# Mutating a minibinder against a Verrucomicrobiaceae zinc-finger protein

The target was a transcription factor zinc-finger domain-containing protein from Verrucomicrobiaceae, or possibly one domain of it, and the binder was a 93-residue helical miniprotein.

Target sequence: MKVSTHTCPVCGFDQLKEAPRSKSGSASFEICPACGFQFGVSDDDDGLTYDEWREDWITRGMEWSSRGIKTPRGWKPEALLKSVLKKKK

Starting binder sequence: SLEERKQRAIKRADRRINKRLNELYEEGRNSDEEILREASKIMQEEVAKENFSEEDILDVADVVAYVQLETYYGVPFEEVMRAFKEYQREYGQ

Backbone model:
């Protein structure tokens, strides 16, 4: 059966398990396996914006962050990033 | 409030688990068994600080297991919850 998925607003990875924020604004605490941003921690606790994390991640080479989940075959971080930036949030 | 206490416990557990598991990965000691035991220990310690009911403890563990351990470390949710419940029964009273 198909499981609902969500797009990371930082890097464009499209297989997040939860929305970063619920409709009430509660954070998911999910860590994006691609870019490493943790919703509710990197932003709320550490004070980083999505843009700040994205720029740092790009500077570090857009590397796959998770050590426990293999990089998906066919993951193209540049293409997904273009899609995120093109949508203009 | 109860929700605020749950959120604090989740955040404390998440930080400690992330730090500990990164250490395990750097040391090459990242078997599922070791990950499950260390995560269960940390979750038990952090929920014990808040004097939660059993139902509230499991609510906290559900969040950590799903959004951190499964989605970032790749450990199946059902295995995390089984291990945590066993740990709670043996050490969490």
């Amino acid at each position: 059966m198909k499981v609902s998925t969500h797009t990371c607003p930082v890097c464009g990875f499209d297989q997040l398990k939860e929305a970063p924020r619920s409709k009430s604004g509660s954070a998911s605490f999910e860590i994006c396996p691609a870019c490493g941003f943790q919703f509710g921690v990197s932003d709320d606790d550490d004070g980083l914006t999505y843009d700040e994390w994205r720029e740092d991640w790009i500077t570090r080479g857009m590397e796959w962050s998770s050590r426990g989940i293999k990089t998906p075959r066919g993951w193209k971080p540049e293409a997904l990033l273009k899609s995120v930036l093109k949508k203009k949030k | 409030s109860l929700e605020e206490r749950k959120q604090r416990a989740i955040k404390r557990a998440d930080r400690r688990i992330n730090k500990r598991l990164n250490e395990l990965y750097e040391e090459g000691r990242n078997s599922d068994e070791e990950i499950l035991r260390e995560a269960s220990k940390i979750m038990q310690e952090e929920v014990a600080k808040e004097n939660f009911s059993e139902e509230d403890i499991l609510d906290v563990a559900d969040v950590v297991a799903y959004v951190q351990l499964e989605t970032y470390y790749g450990v199946p949710f059902e295995e995390v919850m089984r291990a945590f419940k066993e740990y709670q029964r043996e050490y969490g009273q």

The site on the target consisted of a strand running from Phe29 to Cys32, the surrounding loops, Gln38 on another strand and Asp45 on a helix. In helix 1 of the starting binder, Gln7, Ile10 and Lys11 lay against target Phe29, while Lys11 and Arg15 formed salt bridges with target Asp45. Binder Asp14 hydrogen-bonded to target Gln38, and binder Tyr25 rested on target Arg67. In helix 3, Tyr66, Val67, Thr71 and Tyr72 together covered much of the strand and the target's loop residues Lys17, Glu18, Pro33, Ser65 and Ser66.

Binding was never measured; all structures and outcomes here are computed predictions. Each variant was made from the best design so far and compared with it, and mutations were carried forward only where stated.

## Arg15Lys/Thr71Gly

Introduced into the starting design, Arg15Lys/Thr71Gly greatly boosted predicted binding, and both mutations were carried forward. In helix 1, Lys15 kept the salt bridge to target Asp45 but now packed against target Val41. In helix 3, Thr71 had pressed on target Lys17 and Glu30, whereas glycine only grazed the surface, and binder Glu70 gained a salt bridge to Lys17. Removing the threonine side chain may have made room for that pairing, although neither mutation was tested alone.

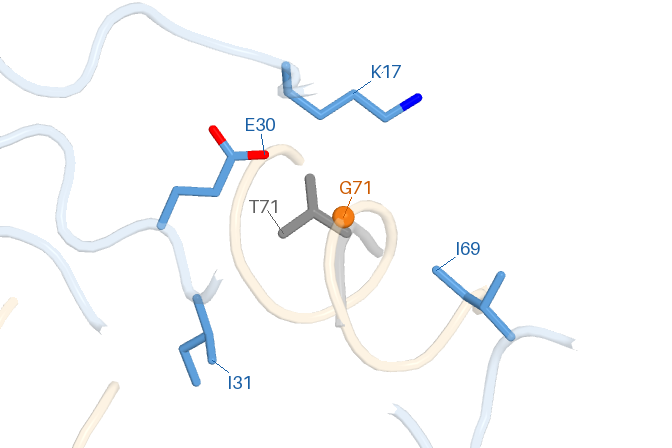
Thr71Gly, with the old side chain in gray, the new residue in orange and target Lys17, Glu30, Ile31 and Ile69 in blue. Dashes in these pictures mark polar contacts in a single prediction; the text counts only contacts that most of the models share.

## Gln7Leu/Tyr72His

Following Gln7Leu/Tyr72His, the modelled complex was far less stable, and the binder could not be placed reliably. Gln7 had only brushed the target. Tyr72, however, had packed against target Ile31, Cys32, Pro33, Ser65 and Ser66 and hydrogen-bonded to both serines. The shorter histidine probably could not span this surface, though Leu7 may share the blame.

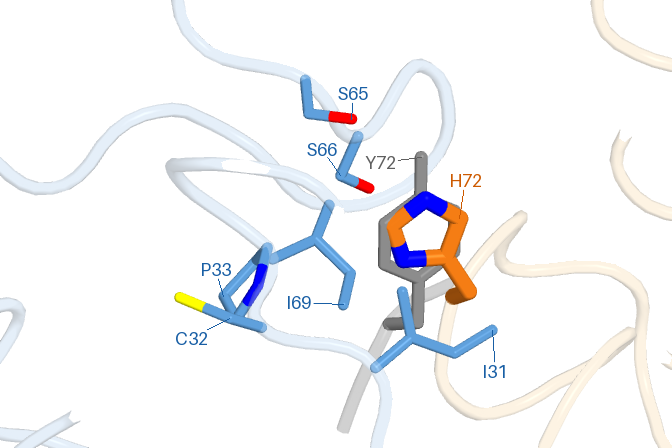
Tyr72His beside target Ile31, Cys32, Pro33, Ser65 and Ser66.

## Gly74Leu

Once Gly74Leu was made, the binder was predicted to grip the target far more loosely, with no dependable bound arrangement. Gly74 sat in a binder loop, lightly touching target Gly68 and Ile69. Glycine permits close approach and unusual backbone angles, and leucine may have interfered with either.

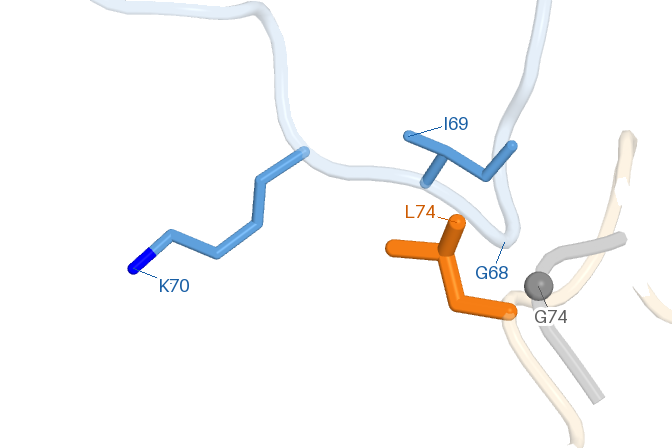
Gly74Leu, laid onto the earlier design's pose, near target Gly68, Ile69 and Lys70.

## Gly74Met

The Gly74Met variant was computed to bind far more weakly than the best design so far, and its position on the target was uncertain. Methionine is unbranched and more flexible than leucine, so the shared result suggests that this loop had little tolerance for a large side chain of either shape.

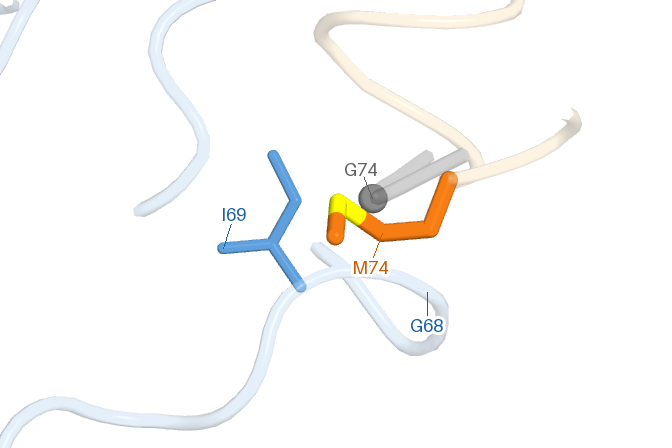
Gly74Met beside target Gly68 and Ile69.

## Val67Ile

Swapped into the best design so far, Val67Ile improved predicted binding and was carried forward. Both side chains reached from helix 3 to target Glu18 and Glu30. Isoleucine keeps valine's β-branched shape and adds one carbon, which may have fitted more snugly against the nonpolar stems of the two glutamates.

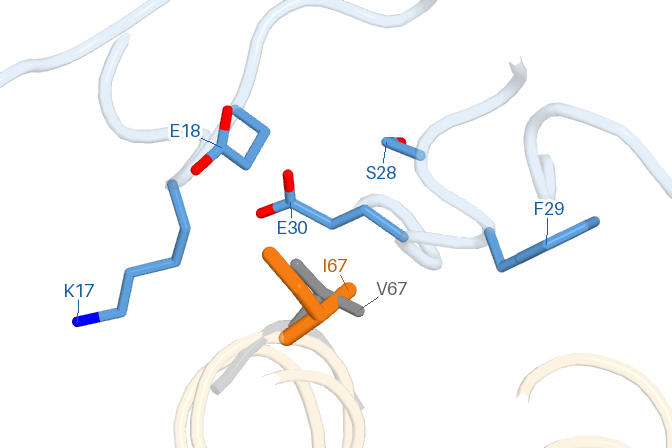
Val67Ile among target Lys17, Glu18, Phe29 and Glu30.

## Tyr72Gln

After Tyr72Gln, the predicted complex was far less stable and had no well-defined geometry. Glutamine can form hydrogen bonds, but it lacks the broad ring that tyrosine offered to target Ile31, Cys32 and Pro33. This single mutation suggests that a polar group alone was not enough at position 72.

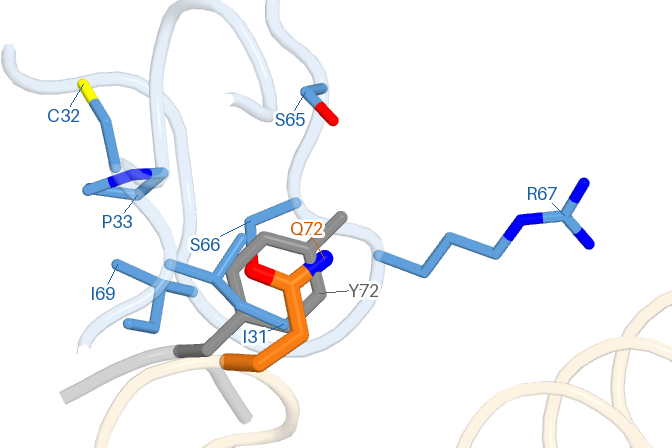
Tyr72Gln with target Ile31, Cys32, Pro33, Ser65 and Ser66.

## Ile67Arg/Gln68Asp

With Ile67Arg/Gln68Asp in helix 3, the binder was expected to hold the target far more loosely. Arg67 still lay against target Glu18 and Glu30, adding a salt bridge to Glu18 and a hydrogen bond to the backbone of target Ser28. Asp68 lost most of the contact that glutamine had made with target Ile31. The lost packing or the cost of partly burying new charges could have outweighed the added bonds.

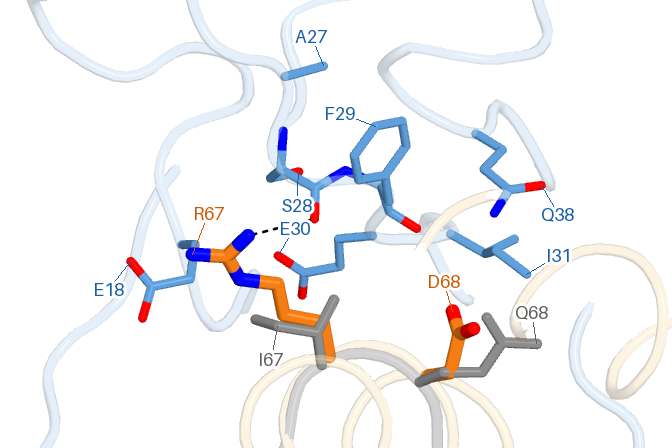
Ile67Arg/Gln68Asp facing target Glu18, Ser28, Glu30 and Ile31.

## Lys11Tyr

The Lys11Tyr variant was predicted to bind about as strongly as the best design so far and was not kept. Tyrosine preserved the contact from helix 1 to target Phe29 and replaced the salt bridge to target Asp45 with packing and a hydrogen bond. Binder Asp14 also gained a hydrogen bond to target Gln38. The exchange appears to have been roughly even.

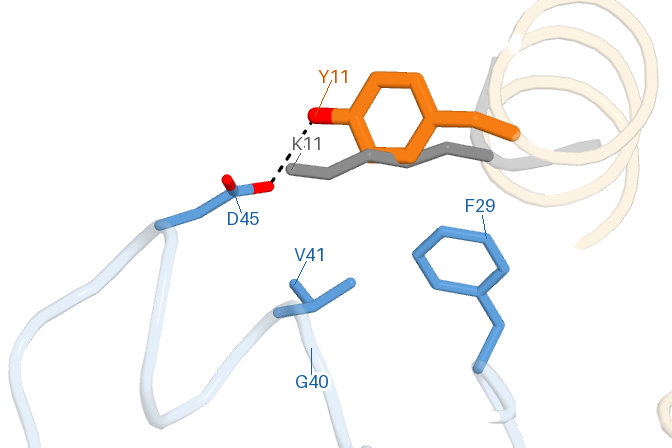
Lys11Tyr near target Phe29, Val41 and Asp45.

## Gly71Glu

Placed in the best design so far, Gly71Glu severely impaired predicted binding, leaving no credible docked structure. Gly71 had skimmed target Lys17, Ile31, Pro33 and Ile69. Glutamate probably crowded this space, and it may also have been repelled by target Glu18 and Glu30.

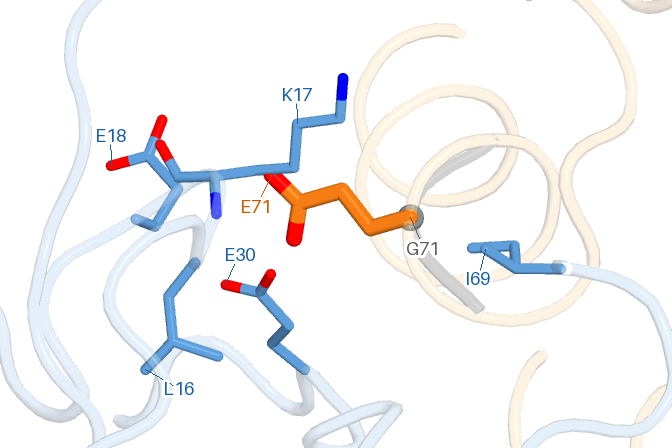
Gly71Glu, laid onto the earlier design's pose, near target Lys17, Glu18, Glu30 and Ile69.

## Lys11Phe/Tyr72Met

Following Lys11Phe/Tyr72Met, the computed complex was far less stable, and its contacts could not be assigned with confidence. Phenylalanine has no polar group to offer target Asp45, and methionine has neither the ring nor the hydroxyl of Tyr72. The Tyr72Gln result points toward position 72, but both mutations may have contributed.

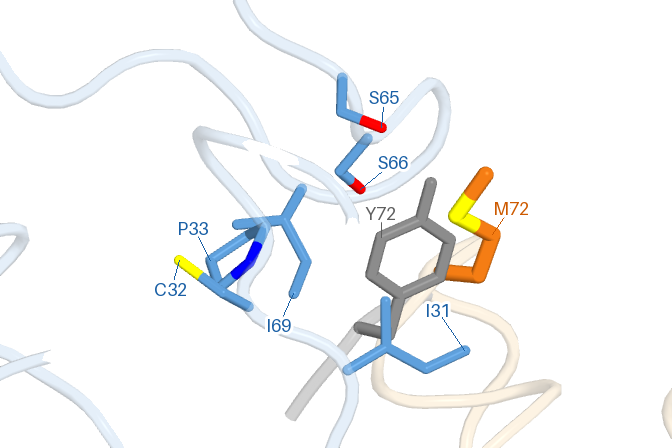
Tyr72Met beside target Ile31, Pro33, Ser65 and Ser66.

## Lys11Ile

Once Lys11Ile was made, the modelled grip on the target was far looser. Isoleucine still touched target Phe29, but the salt bridge to target Asp45 disappeared, and binder Ile10 lost its own contact with Phe29. Since tyrosine had been tolerated, position 11 seemed to need a side chain that could reach and bond to Asp45, with or without a charge.

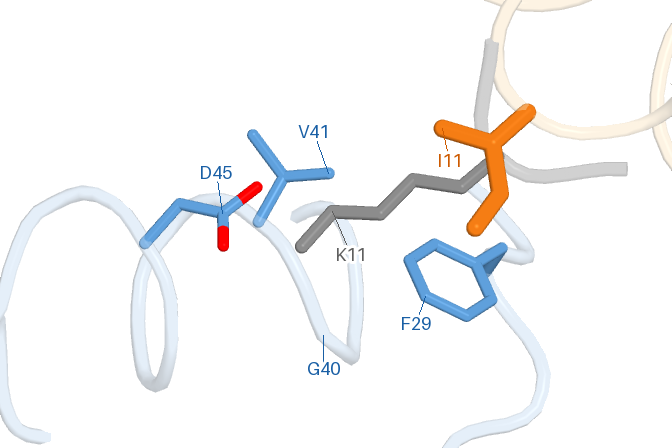
Lys11Ile with target Phe29, Val41 and Asp45.

## Ile67Leu/Tyr72Trp

The Ile67Leu/Tyr72Trp variant had far weaker predicted binding than the best design so far, and no convincing complex emerged. Leucine shifts the branch point of the side chain facing target Glu18 and Glu30, while tryptophan is bulkier than tyrosine and lacks its hydroxyl. Either change could have spoiled the fit of helix 3.

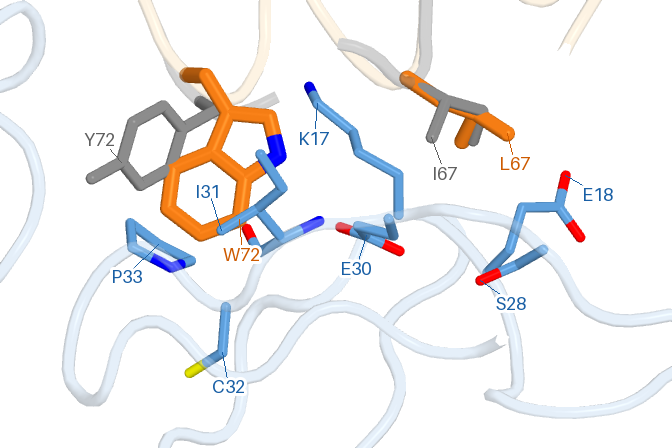
Ile67Leu/Tyr72Trp, laid onto the earlier design's pose, with target Glu18, Glu30, Ile31 and Pro33.

## Tyr25Lys

Swapped into the best design so far, Tyr25Lys sharply reduced predicted binding and left the binder's placement unresolved. Tyr25, in helix 1, had rested against target Arg67. An aromatic ring is a favorable partner for arginine, whereas lysine presumably set one positive charge against another.

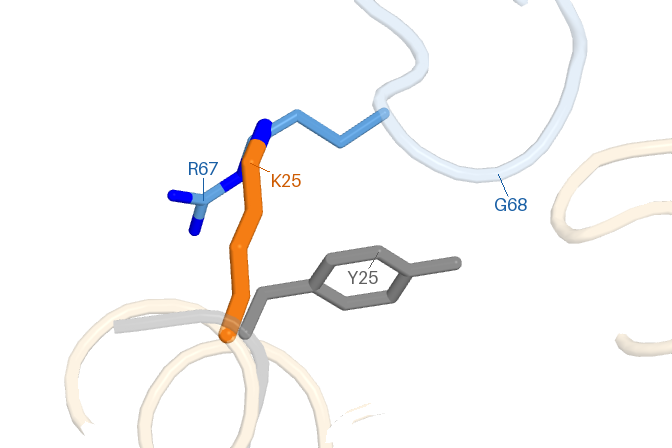
Tyr25Lys, laid onto the earlier design's pose, beside target Arg67 and Gly68.

## Gln44Tyr

After Gln44Tyr, the modelled complex was about equally stable, and the mutation was not kept. Position 44 lay in helix 2 of the binder, where neither side chain made a lasting contact with the target. This probably explains why the added ring mattered so little.

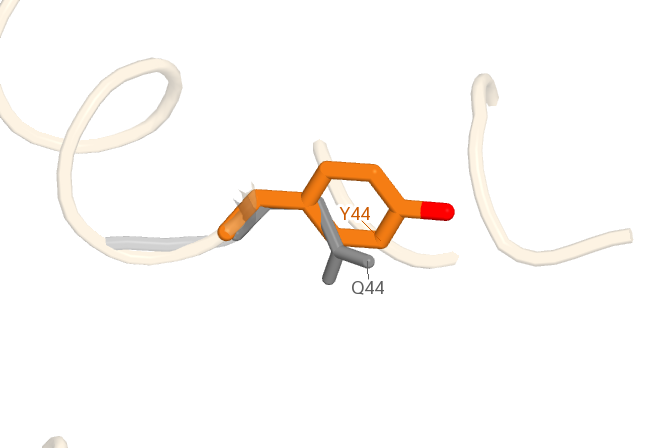
Gln44Tyr, with no target residue close enough to be drawn.

## Ile67Lys

With Ile67Lys in place, the binder was predicted to grip far more loosely. Lysine kept the contacts with target Glu18 and Glu30 and, like arginine, bonded to Glu18 and the backbone of target Ser28. Binder Gln7 also gained packing against target Phe29. These contacts do not explain the decline, but stripping water from a charged group may have cost more than the new bonds repaid.

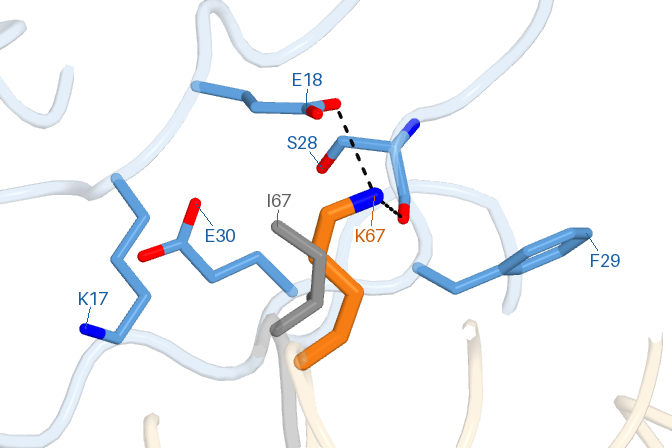
Ile67Lys facing target Glu18, Ser28 and Glu30.

## Lys19Asp

The Lys19Asp variant was computed to bind more weakly than the best design so far. Neither residue at this helix 1 position touched the target consistently, and binder Asp14 even gained a hydrogen bond to target Gln38, so direct contacts offer no explanation. The charge reversal may have affected the helix or longer-range electrostatics.

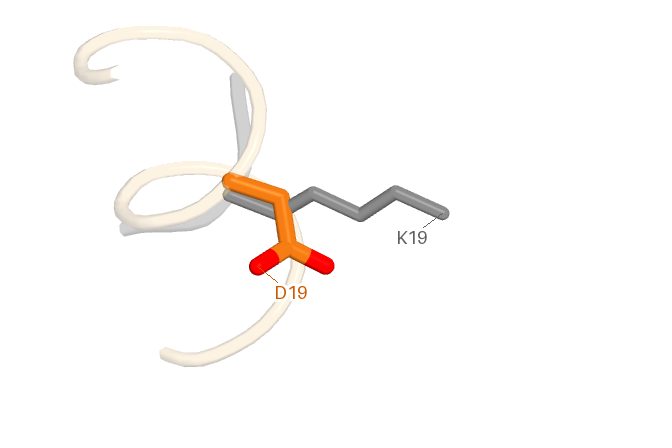
Lys19Asp, with no target residue near enough to appear.

## Gln7Arg/Tyr66Phe

Introduced together, Gln7Arg/Tyr66Phe left predicted binding essentially unaltered, and neither was kept. Where glutamine had made only glancing contact, Arg7 packed against target Ser26 and Phe29 and hydrogen-bonded to the backbone of target Ala27. Phe66 lay on target Lys17 as tyrosine had. The Tyr66 hydroxyl therefore seemed dispensable, unless opposing effects of the two mutations cancelled.

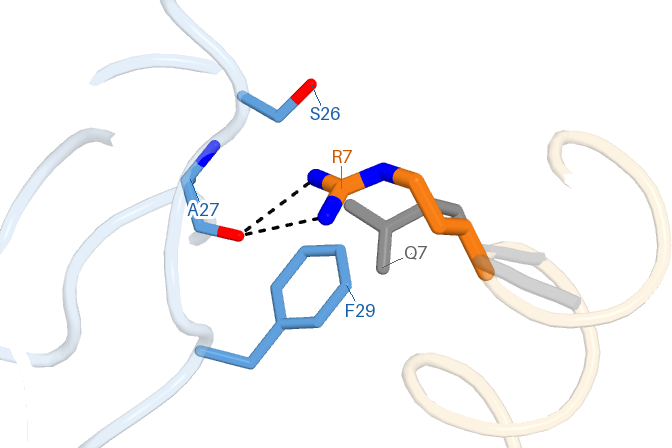
Gln7Arg beside target Ser26, Ala27 and Phe29.

## Asp14Val

Following Asp14Val, the predicted complex was more stable, and the mutation was carried forward. Both residues made only light contact from helix 1 with target Phe29 and Gln38, so no new interaction accounted for the gain. Aspartate had bonded to Gln38 in only some designs, and a small nonpolar group may have been easier to accommodate beside the Phe29 ring.

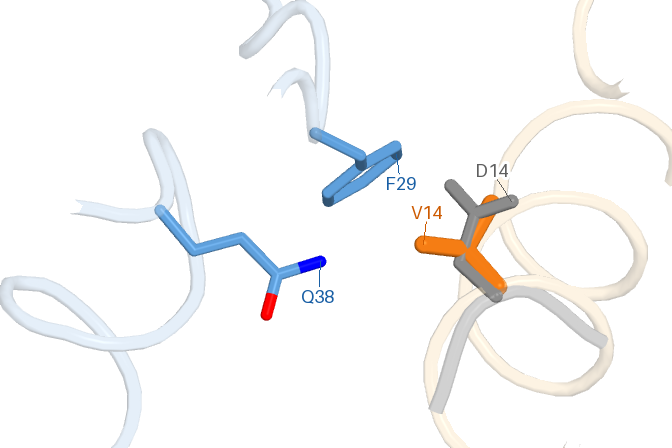
Asp14Val near target Phe29 and Gln38.

## Ile67Trp

Once Ile67Trp was made, the binder was expected to hold the target far more loosely. Tryptophan still met target Glu18 and Glu30, and binder Gln7 gained packing against target Phe29. However, binder Asn18 lost its contact with target Ile31, and binder Glu70 lost its packing and salt bridge with target Lys17. The large ring probably shifted the binder on the site.

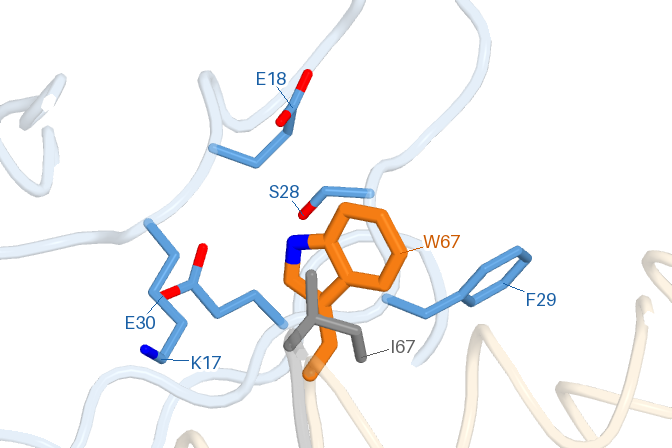
Ile67Trp among target Lys17, Glu18, Phe29 and Glu30.

## Arg15Lys/Thr71Gly with Val67Ile and Asp14Val

The best design overall carried Asp14Val/Arg15Lys/Val67Ile/Thr71Gly. It was predicted to bind far better than the starting design, and its interface was modelled with confidence.

Final binder sequence: SLEERKQRAIKRAVKRINKRLNELYEEGRNSDEEILREASKIMQEEVAKENFSEEDILDVADVVAYIQLEGYYGVPFEEVMRAFKEYQREYGQ

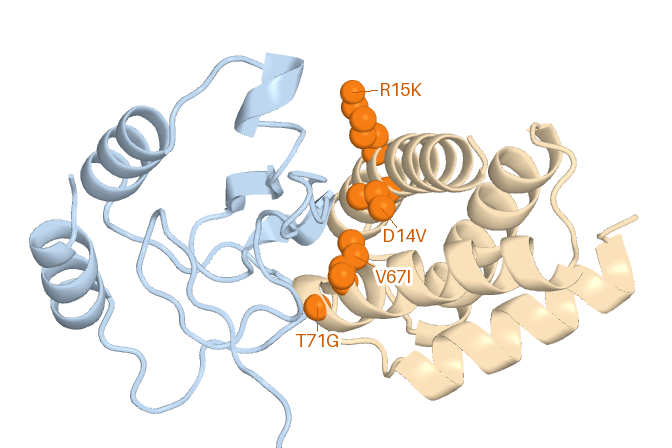
The final complex, with the target in pale blue, the binder in pale orange and the side chains that differ from the start as orange spheres.

## What this target wants from a binder

On binder helix 3, the predictions favored tyrosine at position 72, packed against target Ile31 to Pro33 and hydrogen-bonded to target Ser65 and Ser66. Every variant lacking it fared far worse, although only glutamine was tested alone. Position 67 was best served by a compact hydrophobic side chain, isoleucine, despite its acidic neighbors on the target. An aromatic ring at 66 and glutamate at 70 engaged target Lys17, and glycine was favored at 71 and in the loop at 74.

On helix 1, the predictions favored Ile10 and the small nonpolar Val14 near target Phe29, with lysine or tyrosine at 11 to reach both Phe29 and target Asp45. Binder Lys15 also paired with Asp45, and binder Asn18 rested on target Ile31. Target Arg67 was met by the ring of binder Tyr25 and a salt bridge from binder Glu26.

The changes to avoid, according to the predictions, were glutamate at 71, large side chains at 74, a positive charge or a bulky ring at 67, isoleucine at 11, lysine at 25 and, less severely, aspartate at 19. Added salt bridges and hydrogen bonds did not by themselves improve predicted binding, which appeared to depend more on how well each side chain fitted its surroundings.